Nanobody variants against a CdiI immunity protein domain

The target was the CdiI immunity protein domain-containing protein from Alicyclobacillus cellulosilyticus.

Target sequence: MRSHLQYGEVINLIMENLNHLKDFLVGYWHMDVESTESGLKDVFKEMDKDAIQKMVLLIDRFLGSTDIDEDKIKFIEYCTDVYYPDMEPIQWLKHIREKLYDYVVRH

Starting nanobody sequence: QVQLVESGGGLVQPGGRLRLSCAASGFLFVGFTMQWYRQSPGTERELVAAISARRGKTDYGDSVKGRFTISRDNAKTTVYLEMNSLKPEDTATYYCSAKNRLDEYWGRGTQVTVSS

Predicted starting complex, target first:
């Protein structure tokens, strides 16, 4: 049964559910980071395997949500200060997800 | 829901020591710079110590250098302030703060009183 939540309530629920993903993207992909790979190096140094695995699941939930792509792109751009060379934001986040997953599998 | 809860404050004699703790929840602790501020009545809030997220780089206010040590335990999502050689001028409410590029969170504070 679909909820009849108002627009403001939907946005608040989306942001609350994505707060950990927001913190992750903001924390590792800020203006001081030289590259996507430099950010990943910091992730692997600072987060343990279980935390990285949970982040993979959160990214998958975000990417698989029913939100339109334009809203997903806006969220990623808001969090990362537009730090993704030559990639569309959703494509970039899929790339990050694959690197995190590969790390969890190999270690 | 974001929470920062300071503890460990109290009354201590000059030359004494205290250890403050700030337990954090509701955000990705490892990605935030953690800070301690303090404020006495009638003064502006001043930075006491900070510890960065990534490299654990520490910074201290001039008046506490060599006496205070900030540290963090990412597994316990807790930041600490070890205070040694306490002086009456260290009397203040001490606040824990968490900051990244987009967000800044504050605790309610814990009182430290250094008096005979």
């Amino acid at each position: 049964m679909r909820s009849h939540l108002q627009y403001g309530e939907v946005i608040n629920l989306i942001m609350e559910n994505l707060n950990h993903l927001k913190d992750f993207l903001v924390g590792y992909w800020h203006m001081d980071v030289e590259s996507t790979e430099s950010g990943l190096k910091d992730v692997f140094k600072e987060m343990d395997k279980d935390a990285i695995q949970k982040m993979v699941l959160l990214i998958d939930r975000f990417l698989g949500s029913t939100d339109i792509d334009e809203d997903k792109i806006k969220f990623i751009e808001y969090c990362t200060d537009v730090y993704y060379p030559d990639m569309e934001p959703i494509q970039w986040l899929k790339h990050i997800r694959e690197k995190l997953y590969d790390y969890v599998v190999r270690h | 829901q974001v929470q920062l809860v300071e503890s460990g404050g109290g009354l201590v004699q000059p030359g004494g020591r205290l250890r403050l703790s700030c337990a954090a929840s509701g955000f990705l602790f490892v990605g935030f710079t953690m800070q301690w501020y303090r404020q006495s009545p009638g003064t502006e809030r001043e930075l006491v110590a900070a510890i960065s997220a990534r490299r654990g780089k520490t910074d201290y206010g001039d008046s506490v250098k060599g006496r205070f040590t900030i540290s963090r335990d990412n597994a316990k999502t807790t930041v600490y302030l070890e205070m040694n050689s306490l002086k009456p001028e260290d009397t203040a409410t001490y606040y824990c703060s968490a900051k990244n590029r987009l967000d800044e969170y504050w605790g309610r504070g814990t009182q430290v009183t250094v008096s005979s």

All structures and binding outcomes here were computed, and none was checked by experiment.

The first variant combined G31A in CDR1 with N100T in CDR3. The starting nanobody had no reliable placement on the target, so neither old residue had contacts to assign. The pair was expected to enhance affinity greatly, and this became the working design. Ala31 grazed target Asp23 and Gly27, while Thr100 rested against target Val26. Added nonpolar surface probably suited this helix, though the substitutions could not be credited separately.

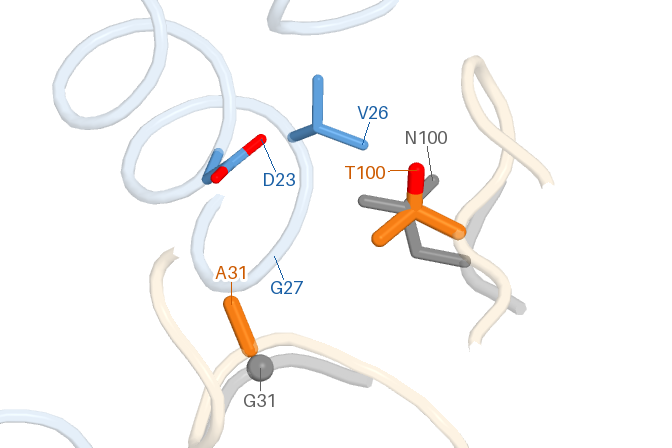
G31A and N100T are shown with target Asp23, Val26 and Gly27, with old side chains gray, new ones orange and target residues blue. The close-ups each come from a single predicted structure, whose polar contacts are dashed; the text goes by what most predictions agree on, which may be fewer bonds.

G26Q replaced a CDR1 glycine that brushed target His20. A large reduction in affinity was expected. Glutamine made only the same faint contact, and binder Leu102 lost its packing against target Lys22, suggesting that the longer side chain disturbed how the loops sat.

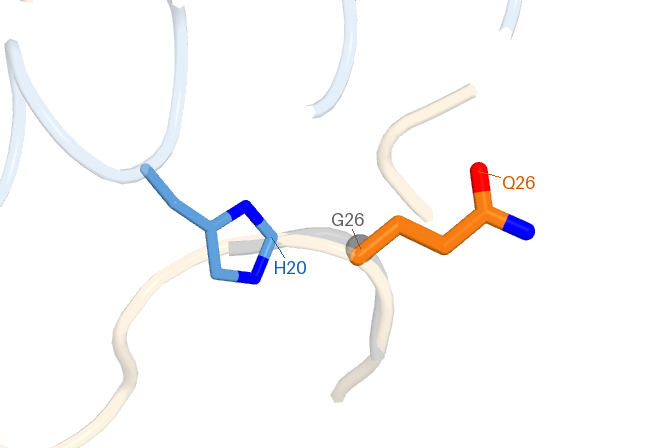
G26Q is shown beside target His20.

F32L changed a CDR1 phenylalanine that lay against target Asp23. It was expected to reduce affinity sharply. The nanobody could no longer be placed reliably, perhaps because the ring both supplied contact surface and supported the loop.

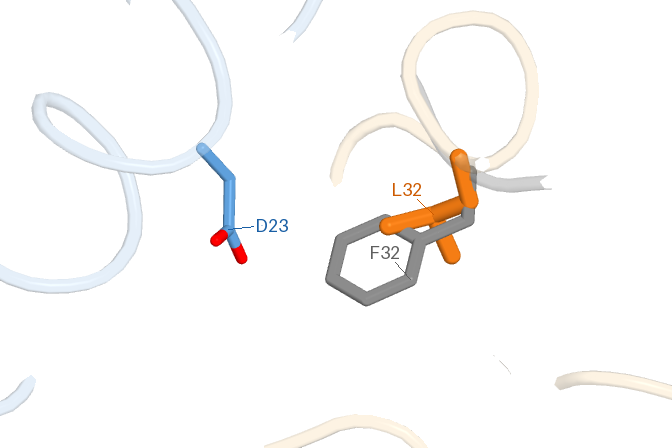
F32L is shown beside target Asp23.

L28G removed a CDR1 side chain that packed against target Asp23 and Phe24, at a position whose backbone hydrogen-bonded to Asp23. Expected affinity fell steeply. No convincing complex formed, plausibly because glycine gave up hydrophobic contact and loosened the loop.

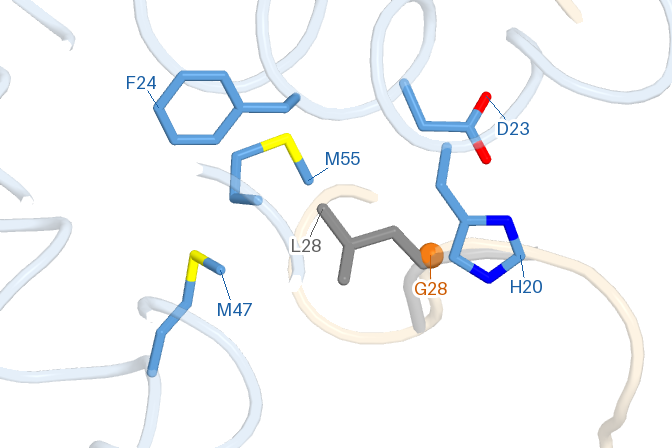
L28G is overlaid on the earlier design's pose, with target His20, Asp23, Phe24, Met47 and Met55.

In CDR2, A53H replaced an alanine that just reached target Glu46. This was expected to enhance affinity and was carried forward. His53 hydrogen-bonded to the backbone of target Gly27 and packed against Gly27 and Tyr28, so its extra reach probably helped anchor CDR2. Binder Val30 also gained packing against target Met47, while binder Arg54 stopped packing against target Asp42.

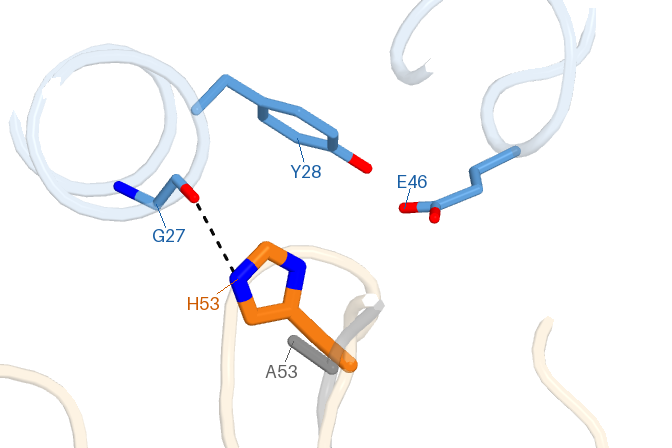
A53H is shown with target Gly27, Tyr28 and Glu46.

The next variant paired G26D, at the glycine skimming target His20, with R54Y, at a CDR2 arginine salt-bridged to target Asp42. Together they were expected to reduce affinity. Asp26 still only skimmed His20, while Tyr54 packed against target His30 and Asp42 and hydrogen-bonded to the backbone of target Asp32. Binder His53 and Arg101 gained contacts, and binder Val30 lost its packing against target Tyr28. Removing positive charge and adding negative charge may have outweighed the gains at this acidic site.

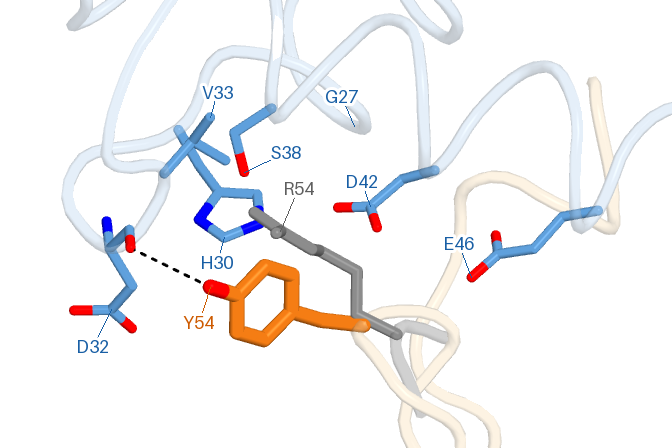
R54Y is shown with target Gly27, His30, Asp32, Val33, Ser38, Asp42 and Glu46.

F27M and L102Y came together. Phe27 in CDR1 lightly touched target His20 and Asp23, whereas Leu102 in CDR3 nestled against target Lys22, Val26 and Tyr78. Affinity was expected to drop greatly, and no dependable binding mode emerged. Tyrosine may have been too bulky for the leucine's site, although this variant did not isolate it.

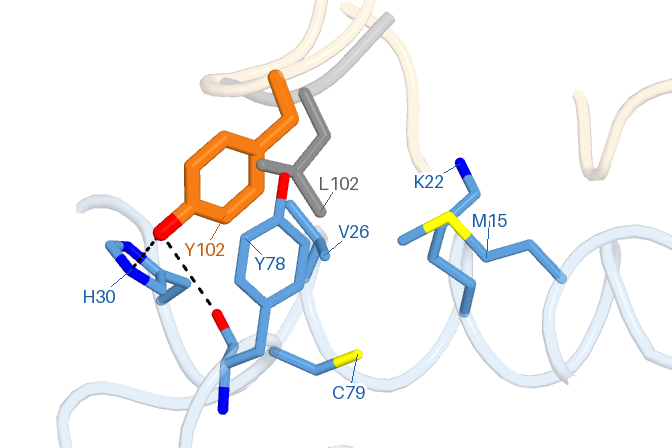
L102Y is shown with target Met15, Lys22, Val26, His30, Tyr78 and Cys79.

L28S altered the leucine on target Asp23 and Phe24, and D103E lengthened a CDR3 aspartate that formed a salt bridge with target Lys22 close to the like-charged Asp23. The combination was expected to reduce affinity severely. It left the placement uncertain. Loss of the leucine's hydrophobic contact could have sufficed, as L28G suggested, so the glutamate's effect remained unknown.

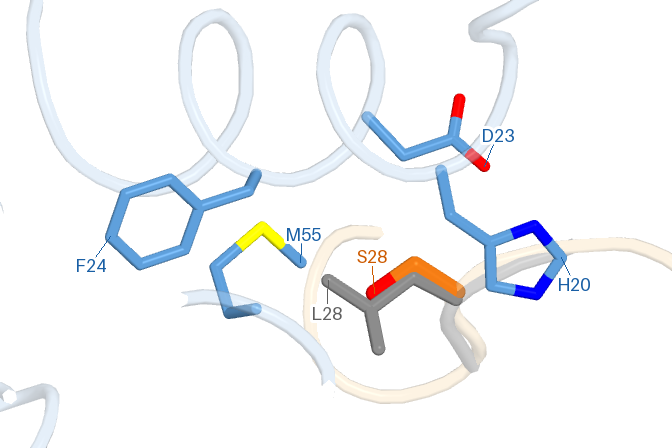
L28S is overlaid on the earlier design's pose, with target His20, Asp23, Phe24 and Met55.

A31V enlarged the alanine now packed against target Asp23, while H53N replaced the histidine engaging target Gly27 and Tyr28. Enhanced affinity was expected, and both entered the working design. Val31 covered target Asp23, Gly27 and Tyr28, whereas Asn53 made no lasting contact. Binder Arg54 gained a hydrogen bond to the target Gly27 backbone and a salt bridge with target Glu46, and binder Val30 moved from target Tyr28 and Met47 to Glu46. Valine seemed to take over the histidine's packing as arginine took over its hydrogen bond, so the substitutions may have cooperated.

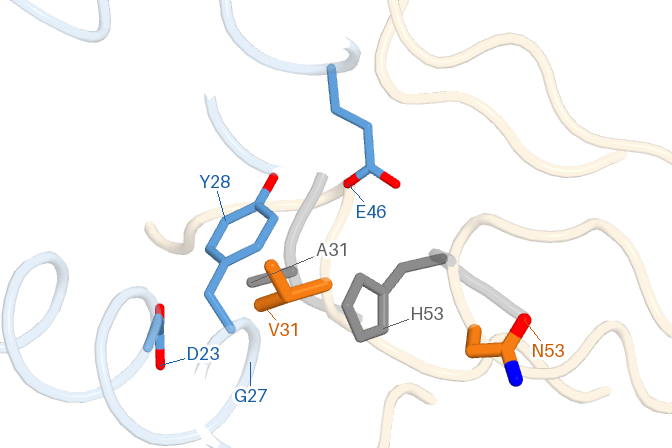
A31V and H53N are shown with target Asp23, Gly27, Tyr28 and Glu46.

R54E and R55Y changed neighboring CDR2 arginines. Arg54 engaged target Gly27, Tyr28, His30 and Glu46, while Arg55 had no consistent partner. The pair was expected to reduce affinity greatly. Glu54 held no stable contact, and although Tyr55 packed against and hydrogen-bonded to target Lys45, binder Val30 and Leu102 both lost packing. Charge reversal beside target Glu46 was the likeliest cause.

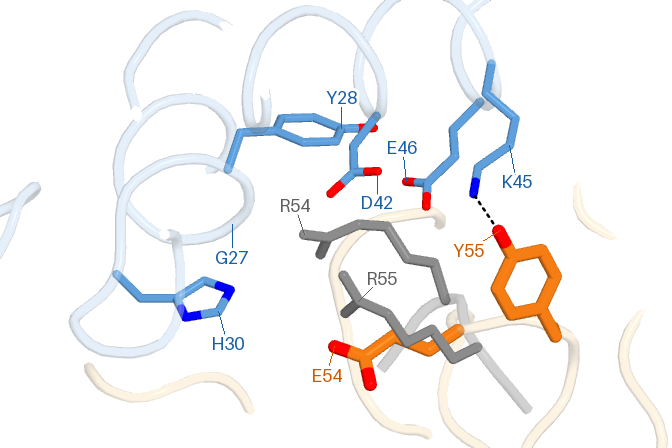
R54E and R55Y are shown with target Gly27, Tyr28, His30, Asp42, Lys45 and Glu46.

L28F put a ring in place of the leucine, which by then touched target Asp23, Phe24 and Met47. A large loss of affinity was predicted. Phe28 kept those contacts and the backbone hydrogen bond and added target His20, but binder Val30 came off target Glu46 and binder Arg101 came off target Val26. The larger residue may have fitted locally at the expense of packing elsewhere.

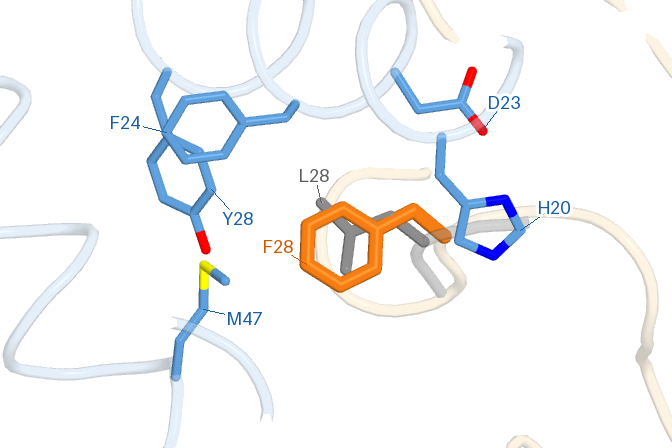
L28F is shown with target His20, Asp23, Phe24, Tyr28 and Met47.

G26H replaced the glycine whose backbone now hydrogen-bonded to target Asn19. It was expected to reduce affinity markedly. His26 packed against target His20 and Asp23 and hydrogen-bonded to the latter, and binder Phe27 settled against target His20, Ala51 and Lys54. Meanwhile, target Asp23 lost its hydrogen bond to binder Leu28 and its packing with Val31, and binder Arg101 stopped packing against target Asp81. The added bulk probably shifted both CDR1 and CDR3.

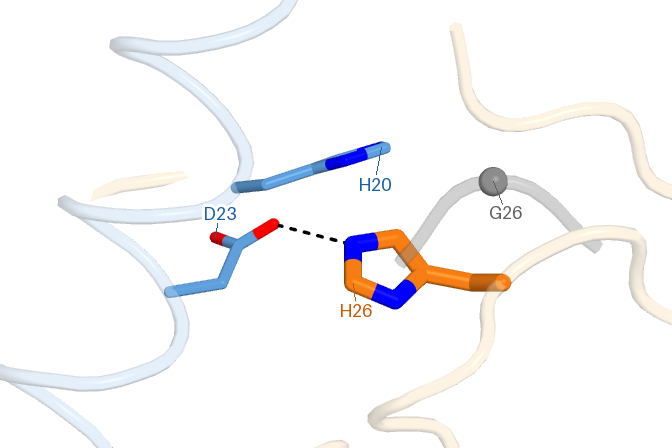
G26H is shown with target His20 and Asp23, with the old binder overlaid on the new pose.

F27R introduced a charge where phenylalanine grazed target Asn19, His20 and Asp23. Expected affinity was much reduced, and the complex could not be modelled with confidence. Such faint contacts did not explain the loss, though the hydrophobic ring may have supported the fold of CDR1.

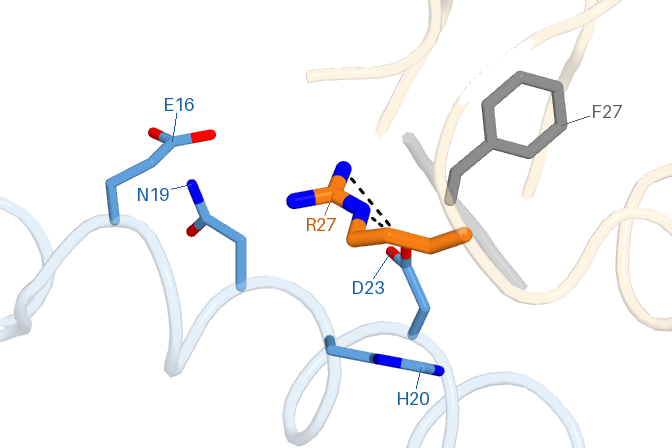
F27R is shown with target Glu16, Asn19, His20 and Asp23.

R101I and Y105E both lay in CDR3. Arg101 packed against target Val26 and Asp81, formed a salt bridge with Asp81 and hydrogen-bonded to the backbones of target Tyr78 and Cys79, while Tyr105 brushed target Asn19 and Lys22. This variant was expected to reduce affinity strongly. Ile101 lay instead against target His30 and Met31, Glu105 found no regular partner, and binder Leu102 left target Lys22. Losing arginine's polar network at the end of a target helix probably mattered most.

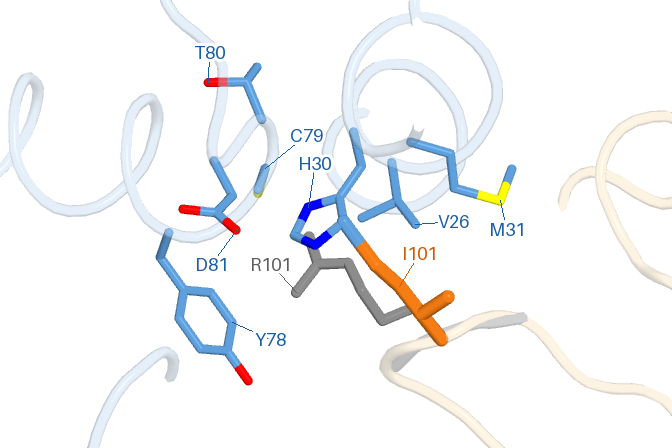
R101I is shown with target Val26, His30, Met31, Tyr78, Cys79, Thr80 and Asp81.

F27M was next paired with R55K, changing the phenylalanine near target Asn19, His20 and Asp23 and an arginine with no persistent contact. Affinity was expected to stay about level, and neither was adopted. Met27 grazed target His20 and Asp23, and Lys55 remained unengaged. Preserving hydrophobicity and charge, respectively, apparently sufficed. This also pointed to L102Y in the earlier pairing with F27M, although the working design had changed since.

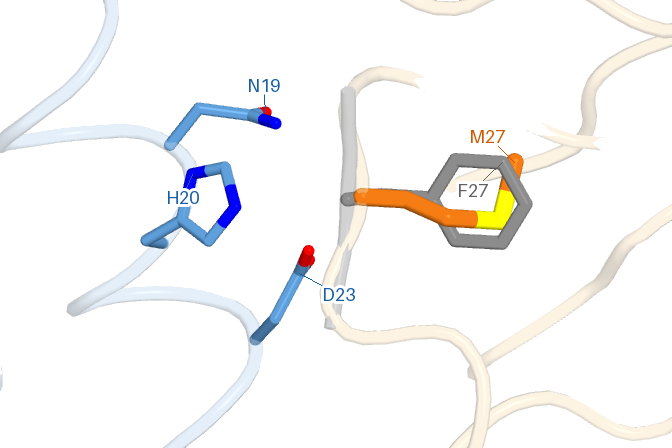
F27M is shown with target Asn19, His20 and Asp23.

L28Y and L102I replaced the leucine on target Asp23, Phe24 and Met47 and the one on target Lys22, Val26, Tyr78 and Cys79. A steep reduction in affinity was expected. No credible pose remained. Aromatic bulk at position 28 had already fared poorly, and isoleucine's different branching may have added to the mismatch.

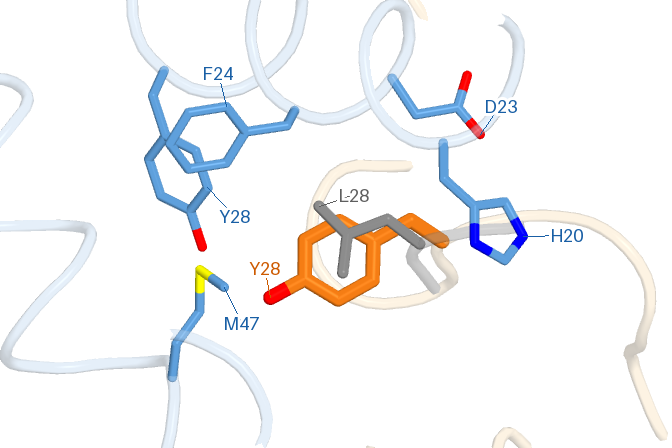
L28Y is shown with target His20, Asp23, Phe24, Tyr28 and Met47.

V31F enlarged the valine against target Asp23, Gly27 and Tyr28, and T100S trimmed the threonine against target Val26. They were expected to reduce affinity substantially, and the nanobody had no well-defined placement. Phenylalanine may have crowded the helix, serine may have lacked a useful methyl group, or both.

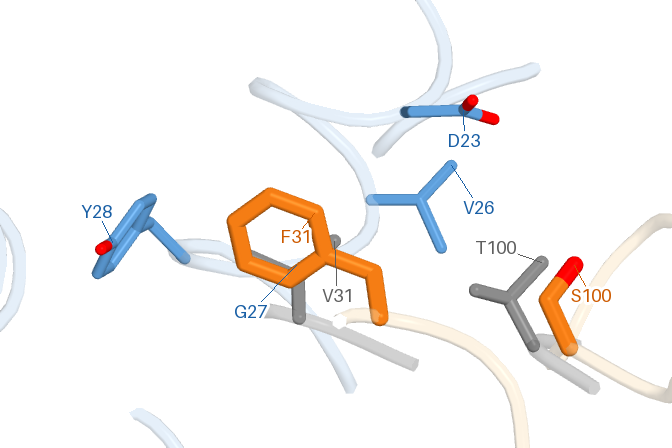
V31F and T100S are shown with target Asp23, Val26, Gly27 and Tyr28.

G26A added a methyl group to the glycine hydrogen-bonded to target Asn19. Expected affinity was essentially unchanged, and glycine was retained. Ala26 had no sustained contact and binder Leu28 lost its hydrogen bond and packing with target Asp23, but binder Phe27 gained packing against target His20, Ala51 and Lys54. The small side chain seemed to allow a roughly even exchange.

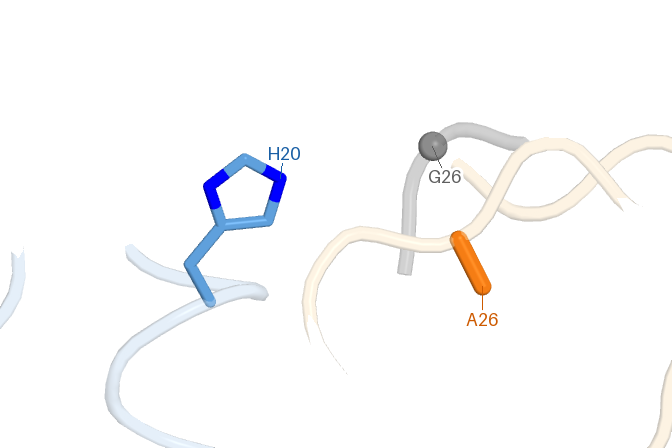
G26A is shown beside target His20.

The best design overall came from the A31V and H53N variant. Relative to the start it carried G31V, A53N and N100T, with a confidently modelled interface and greatly enhanced predicted affinity.

Final nanobody sequence: QVQLVESGGGLVQPGGRLRLSCAASGFLFVVFTMQWYRQSPGTERELVAAISNRRGKTDYGDSVKGRFTISRDNAKTTVYLEMNSLKPEDTATYYCSAKTRLDEYWGRGTQVTVSS

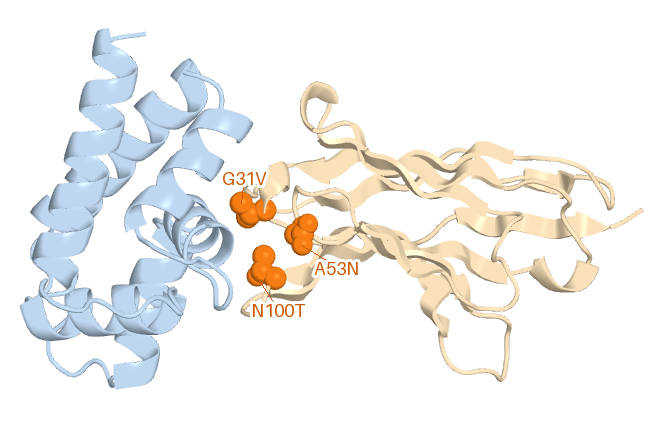
The whole final complex is shown with the target pale blue, the binder pale orange and side chains that differ from the start as orange spheres.

The predictions favored closely fitting, mostly nonpolar side chains along the target helix from Lys22 to Tyr28. On the binder these were leucine at 28 and 102, valine at 30 and 31, phenylalanine at 32 and threonine at 100. Complementary charges flanked them, with binder Arg54 meeting target Glu46, binder Arg101 meeting target Asp81 and binder Asp103 meeting target Lys22. Both arginines also hydrogen-bonded to target backbone. Several of these preferences rested only on paired substitutions or modelled contacts.

Binder position 26 was best kept small and position 27 hydrophobic, while position 55 tolerated lysine. The predictions disfavored shrinking Leu28 or making it aromatic, putting leucine at 32 and, less certainly, placing rings at 31 or 102 or removing the positive charge at 54 or 101. Larger side chains that gained local contacts were often disfavored when established contacts in the other loops were lost.